# Editing a nanobody against a Bacteroidales amidase

The target was N-acetylmuramoyl-L-alanine amidase from Bacteroidales.

Target sequence: MRTITLIIIHCSATPEGKSLSAEACRQDHILHRGFRDIGYHFYITRDGEIHRGRALEKIGAHCRNHNTHSIGVCYEGGLDANGKPKDTRTLEQKGALLALLRELKRQYPKALVVGHRDLNPMKGCPCFDAVKEYSQVISYQK

Starting nanobody, numbered sequentially along the chain: QVQLVESGGGLVQVGGSLRLSCVVSGSTIDNRAIGWYRQAPGKRREMVADILSESFPIYAGSVKGRFTISRDNAKKTSYLQMNNVKPEDTGVYYCRLEESGTYWGQGTQVTVSS

Here is the predicted structure of the unmutated complex.
Amino acid sequence: MRTITLIIIHCSATPEGKSLSAEACRQDHILHRGFRDIGYHFYITRDGEIHRGRALEKIGAHCRNHNTHSIGVCYEGGLDANGKPKDTRTLEQKGALLALLRELKRQYPKALVVGHRDLNPMKGCPCFDAVKEYSQVISYQK
Amino acid sequence: QVQLVESGGGLVQVGGSLRLSCVVSGSTIDNRAIGWYRQAPGKRREMVADILSESFPIYAGSVKGRFTISRDNAKKTSYLQMNNVKPEDTGVYYCRLEESGTYWGQGTQVTVSS
């Protein structure tokens, strides 16, 4: 198993009013990015559904220089209707993200939850402050 | 060597129920993600349900509320209970285990007839 030290939050950069299904995201990554599969390990659509991407043991393709030691979690959204950065997470997405992050912290208790922009200052993704929002995420597993 | 064997597939009427089983040999399934994927003719294999860990199930939206995934670690078995089946549930159902690699079963055919 890979040693995981980061859980990195992304957005799909999909404007409000537009959709990007998990399969459409996968096809975009394969066809336009040259990846072998969707680059994330999890993709969360606007309705809060969690879709599996790459297997956890596989190295992702979502954050240059940080793929080998991380899990990539992407939510559908991140832009307003005019294409400007915005925290577009629905209530369902916020709930799904929190539940998933608690489970991932249970599996990888030493992993830090960060946003893509915290590792690449040229990025606005995930269009909210993931470090601040998830700084208190813990899973009580005794 | 790790092997996964699915069973329980077959013909089922629309609105009916079917229970699939996946038996794992050559490894424990304790604390491992185990799940079910399906492939319809002309489509790619897609997730149906997965238990990410012992107690965190994930469902495709198309099956949520109708299908239930479960596991019995002592028997090294995962179950997929399929209720209120629809024509779009037709396909080959594959069991998947994440261990030191990814392992797949040979698949079991489910055909939903009207």

All structures and binding outcomes described here were predicted by computation, and none was measured.

## 1. S53D

The edit S53D, in the binder's CDR2, came out behind in the prediction. S53 had hydrogen-bonded to E103 and R106 on a target helix, whereas aspartate found no lasting contact, possibly because E103 repelled its negative charge. Binder R44 also stopped packing against target R26. The starting design remained the parent sequence.

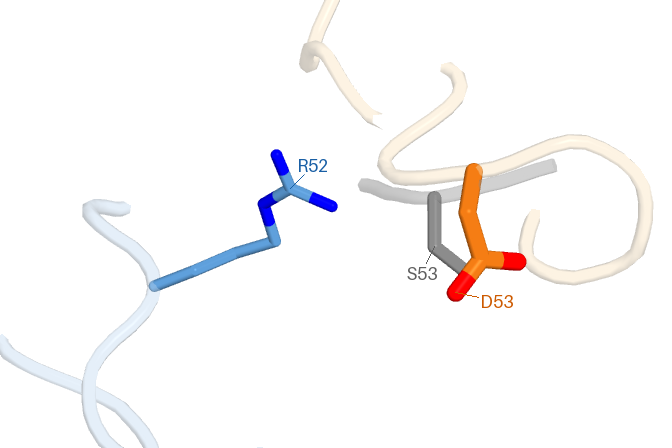
S53D is shown near target R52, with the old binder laid onto the new pose, the old side chain gray, the new one orange and the target blue. Each close-up shows one of several predicted models, with close polar atoms joined by dashes; the discussion ignores those that don't recur across predictions.

## 2. L52T and F56R

Pairing L52T with F56R in CDR2 produced a large predicted loss. Binder L52 had rested against target F42, and F56 against target I50, A99, L100 and E103. The variant could not be placed reliably and was dropped. Polar and charged replacements probably suited this mostly hydrophobic surface poorly, though neither edit could be blamed separately.

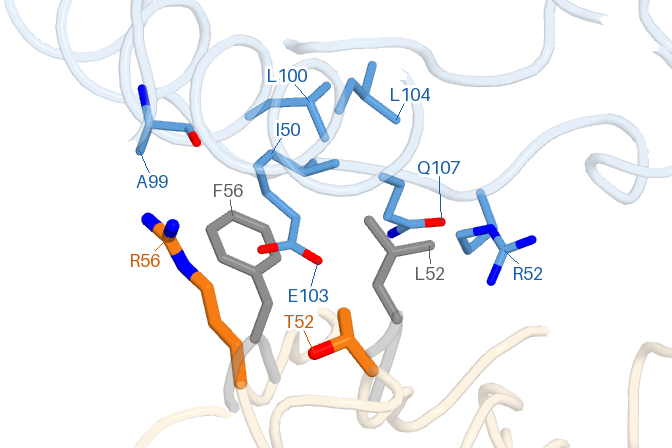
L52T and F56R are shown on the earlier design's pose, near target residues including I50, A99, L100 and E103.

## 3. I58Q

With I58Q in CDR2, predicted binding was much weaker, and the parent sequence stood. Binder I58 had made a hydrophobic contact with I50 on a target strand, while the glutamine variant had no dependable pose. A polar amide may have been costly to bury there without a hydrogen-bond partner.

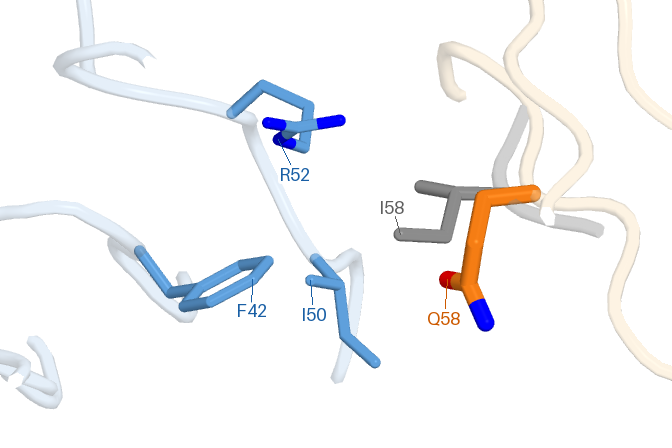
I58Q is laid onto the earlier design's pose beside target F42, I50 and R52.

## 4. A33I and I58V

A variant combining A33I in CDR1 with I58V in CDR2 was predicted to bind far worse and was discarded. Binder A33 had only grazed target R52, and I58 had leaned on target I50, but the new binding geometry was uncertain. Isoleucine might have crowded position 33, or the shorter valine might have left a gap; the pair could not distinguish these possibilities.

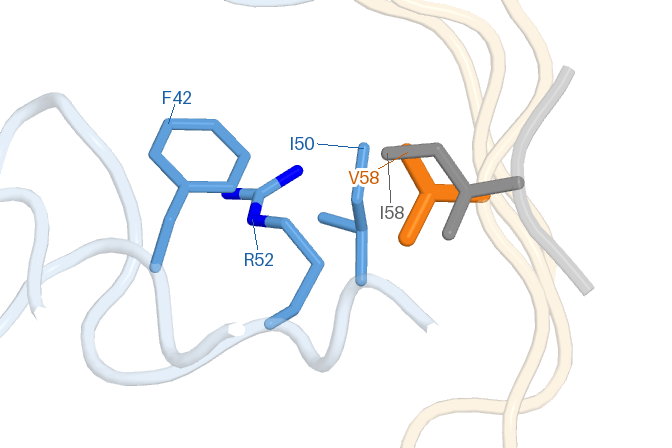
I58V is shown with target F42, I50 and R52.

## 5. G101S

G101S, in CDR3, came out ahead in the prediction and entered the parent sequence. Glycine had brushed target E57, and serine made no persistent target contact, so the contacts did not explain the gain. Serine allows fewer backbone conformations than glycine and may have steadied the loop.

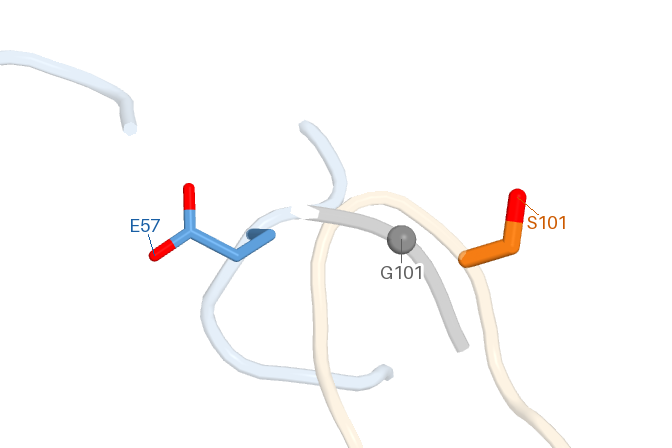
G101S is shown with target E57.

## 6. S53G

The CDR2 edit S53G brought a predicted gain and was carried forward alongside G101S. Serine had hydrogen-bonded to target E103 and R106 and lain against Q107, whereas glycine only skimmed those residues. The hydrogen bonds were apparently dispensable. Together with S53D, this suggested that a small, uncharged residue fitted best beside the helix, perhaps by letting the loop settle more easily.

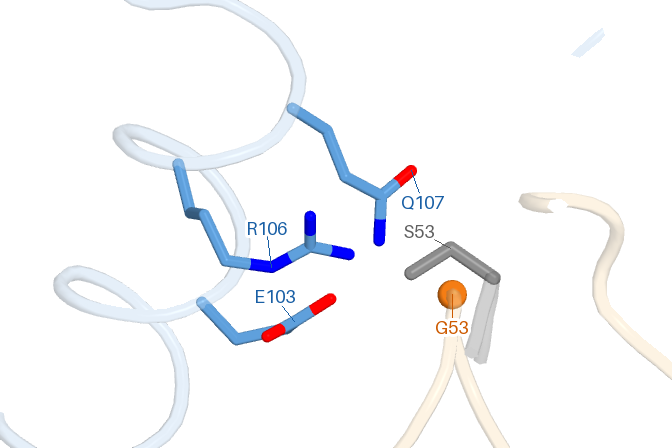
S53G is shown with target E103, R106 and Q107.

## 7. I58Y

I58Y left the variant far behind the parent sequence in the prediction, so it was not kept. The original CDR2 isoleucine had sat against target I50, and with tyrosine no trustworthy pose emerged. A rigid aromatic ring tipped with a hydroxyl was plausibly too bulky or too polar for this site.

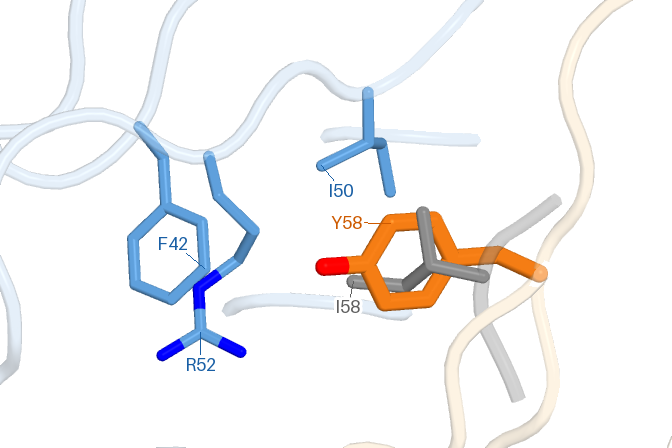
I58Y is shown with target F42, I50 and R52.

## 8. R96S

R96S, in CDR3, caused a large predicted loss, and arginine was retained. Binder R96 had stood near the similarly positive target R52, while serine had no stable target contact. That apparent repulsion disappeared, but so did the hydrogen bonds from binder E98 to the backbone of target L56 and from binder T102 to target E57. Binder E99 also came near the like charge of E57. Arginine may therefore have held CDR3 in shape for its neighbors' contacts.

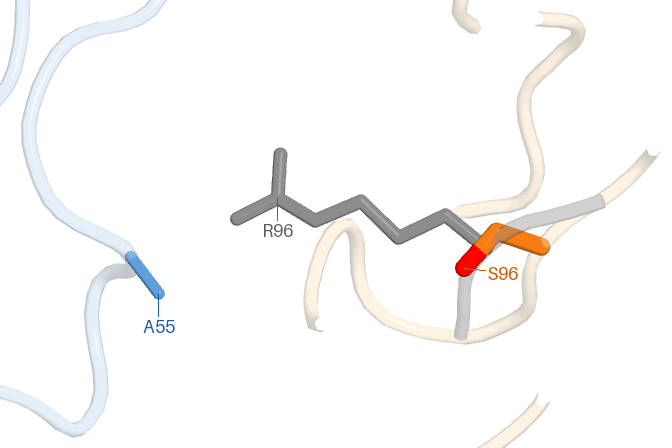
R96S is shown with target A55.

## 9. I58L

Predicted binding was essentially unchanged by I58L in CDR2, and the parent sequence kept isoleucine. Leucine preserved the contact with target I50 and also reached target R52. Among the replacements tried here, it alone matched isoleucine in both size and aliphatic character, which probably explained why it was tolerated.

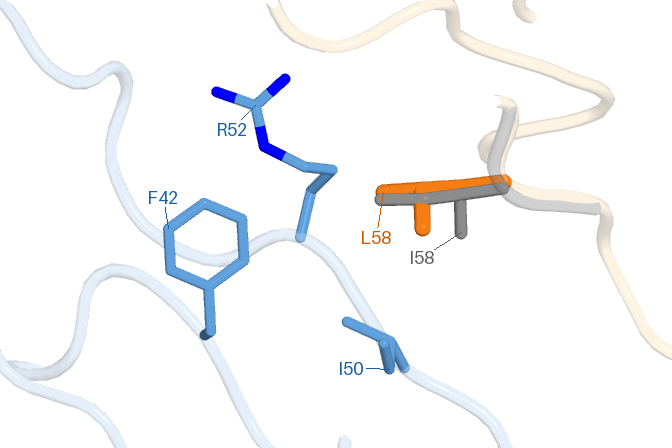
I58L is shown with target F42, I50 and R52.

## 10. D30S

The CDR1 edit D30S came out about level in the prediction and was not adopted. Neither aspartate nor serine engaged the target consistently, as might be expected of a position where removing a charge mattered little.

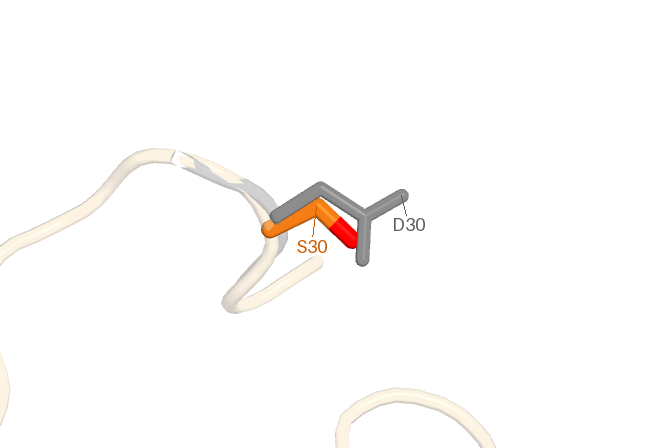
D30S is shown with no target residue close enough to draw.

## 11. D50S

After D50S in CDR2, the nanobody was predicted to bind far worse, and the edit was dropped. Binder D50 had formed a salt bridge with target R52, and serine offered only a hydrogen bond. A neutral hydroxyl seemed a poor substitute for a negative charge, particularly with the binder's positive R96 also near R52. The variant no longer had binder E98 near the like charge of target E57, but any relief was insufficient.

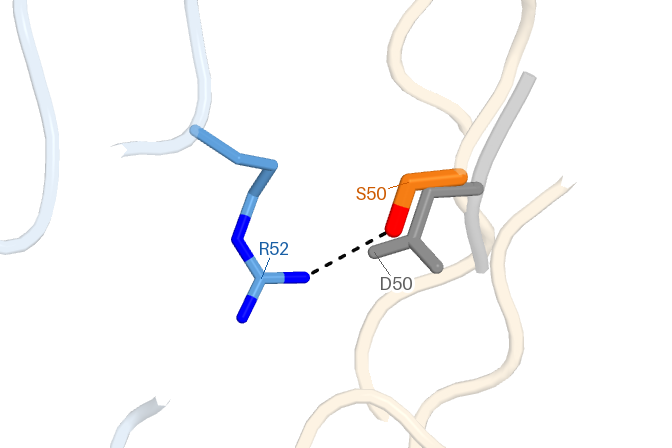
D50S is shown with target R52.

## 12. F56I

F56I, in CDR2, made predicted binding much weaker, leaving the parent sequence as it was. Phenylalanine had spanned target I50 on a strand and A99, L100 and E103 on a helix. The isoleucine variant found no convincing placement. Hydrophobicity alone appeared inadequate, perhaps because a shorter, branched side chain could not cover the same surface as a flat ring.

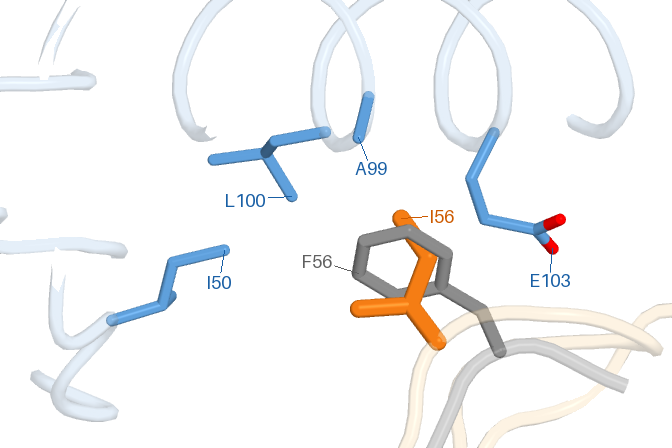
F56I is shown with target I50, A99, L100 and E103.

## 13. F56W

At the same position, F56W came out far behind in the prediction and was set aside. Tryptophan kept phenylalanine's contacts with target I50, A99, L100 and E103. Backbone hydrogen bonds even appeared between binder L52 and target Q107 and between binder G53 and target E103, while binder I58 met target R52. These contacts did not account for the loss, although the larger ring may have strained a fit suited to phenylalanine.

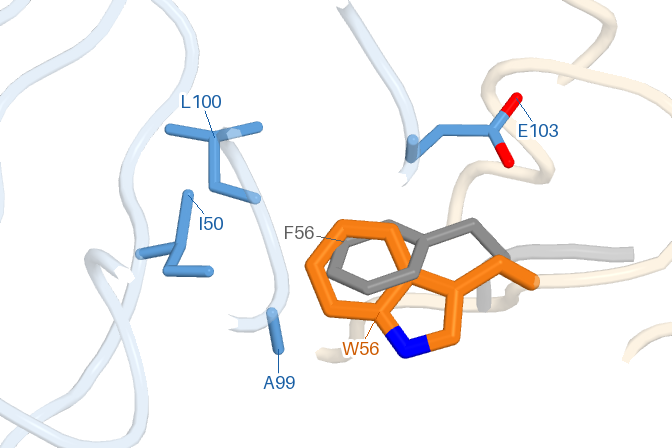
F56W is shown with target I50, A99, L100 and E103.

## 14. R32Y and P57L

Together, R32Y in CDR1 and P57L in CDR2 gave stronger predicted binding, and both joined the parent sequence. Neither position held a steady contact with the target before or after. Binder E98 was no longer close to the negative target E57, hinting at an indirect adjustment, though that had also happened with D50S. The cause remained unclear, and neither edit could be credited alone.

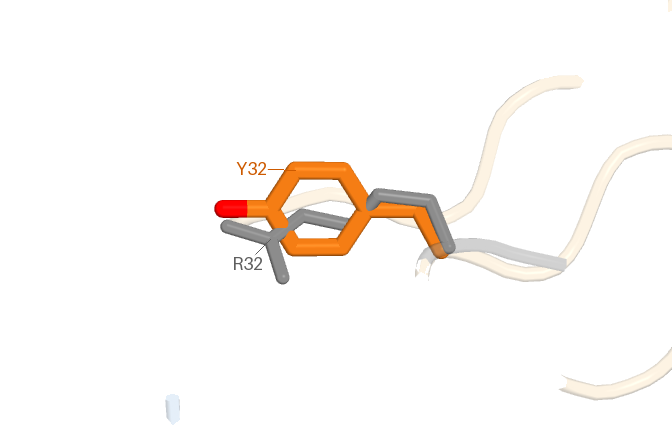
R32Y is shown with no target residue near enough to draw.

## 15. E98I

The CDR3 edit E98I was a predicted loss and was not carried forward. Glutamate had formed a salt bridge with target R52, nestled against A55 and hydrogen-bonded to the L56 backbone. The variant adopted a different pose, with isoleucine against target V114, D118 and V131. Removing the charged anchor probably made the original site less favorable.

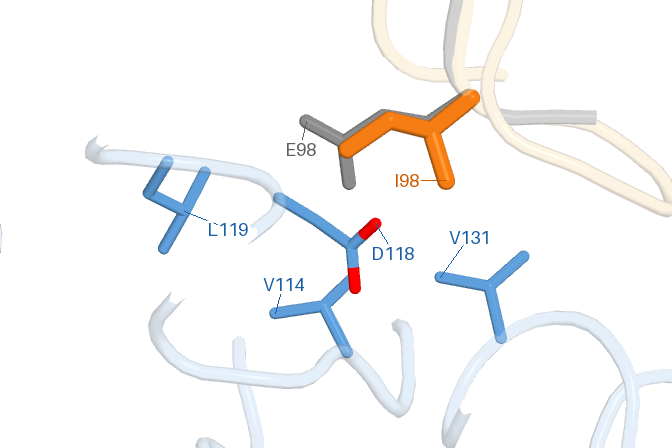
E98I is shown with target V114, D118, L119 and V131, with the old binder laid onto the new pose.

## 16. E99S

With E99S in CDR3, the variant was predicted to bind about as well as the parent sequence, which was retained. Both side chains made only glancing contact with target M1 and E57. Binder L52 lost its packing against target E103 without evident cost. Unlike its neighbor E98, binder E99 seemed to contribute little.

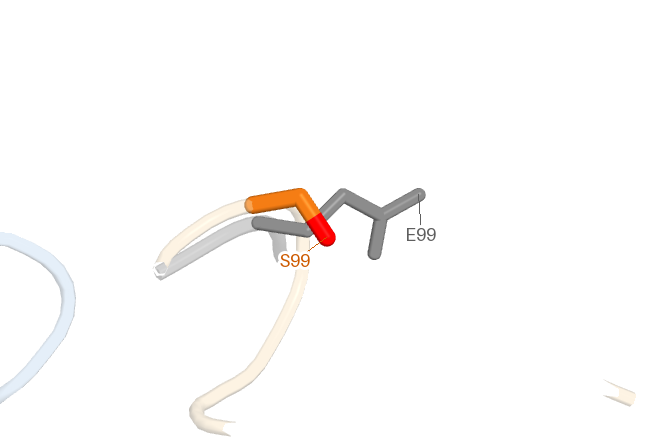
E99S is shown with no target residue within drawing range.

## The final design and what the predictions favored

The best design carried R32Y, S53G, P57L and G101S. It was predicted to bind far better than the starting nanobody, with a confidently modelled interface.

Final sequence: QVQLVESGGGLVQVGGSLRLSCVVSGSTIDNYAIGWYRQAPGKRREMVADILGESFLIYAGSVKGRFTISRDNAKKTSYLQMNNVKPEDTGVYYCRLEESSTYWGQGTQVTVSS

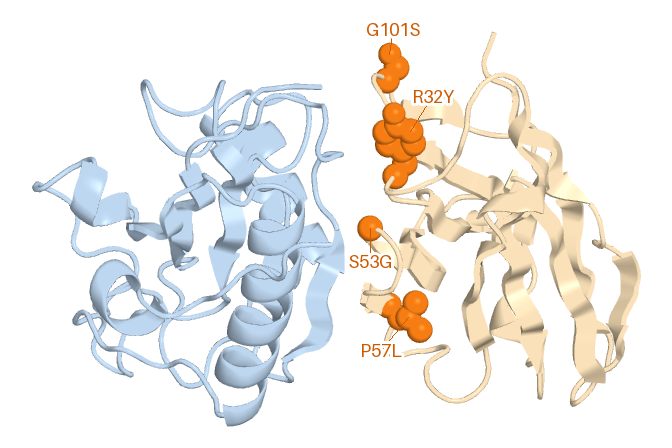
The whole final complex is shown with the target pale blue, the binder pale orange and the side chains that differ from the start as orange spheres.

The predictions favored a closely fitted hydrophobic face on CDR2: L52 against target F42, L56 and E103, phenylalanine at 56 between target I50 and the helix, and isoleucine or leucine at 58 against I50. Beside it, they favored acidic side chains at binder positions 50 and 98 to pair with target R52. Binder R96 appeared to support the CDR3 hydrogen bonds from E98 and T102 to target L56 and E57. Framework residues R44, M47 and G61 contacted target E23, R52 and E49, respectively, but were never edited.

Around this core, the predictions preferred glycine at binder position 53, serine at 101, and Y32 with L57 as a pair, while tolerating serine at 30 and 99. They disfavored aspartate at 53, a smaller or larger hydrophobe at 56, polar or aromatic replacements at 58, and loss of the charged residues at 50, 96 or 98. Adding contacts or removing an apparent repulsion did not by itself ensure stronger predicted binding.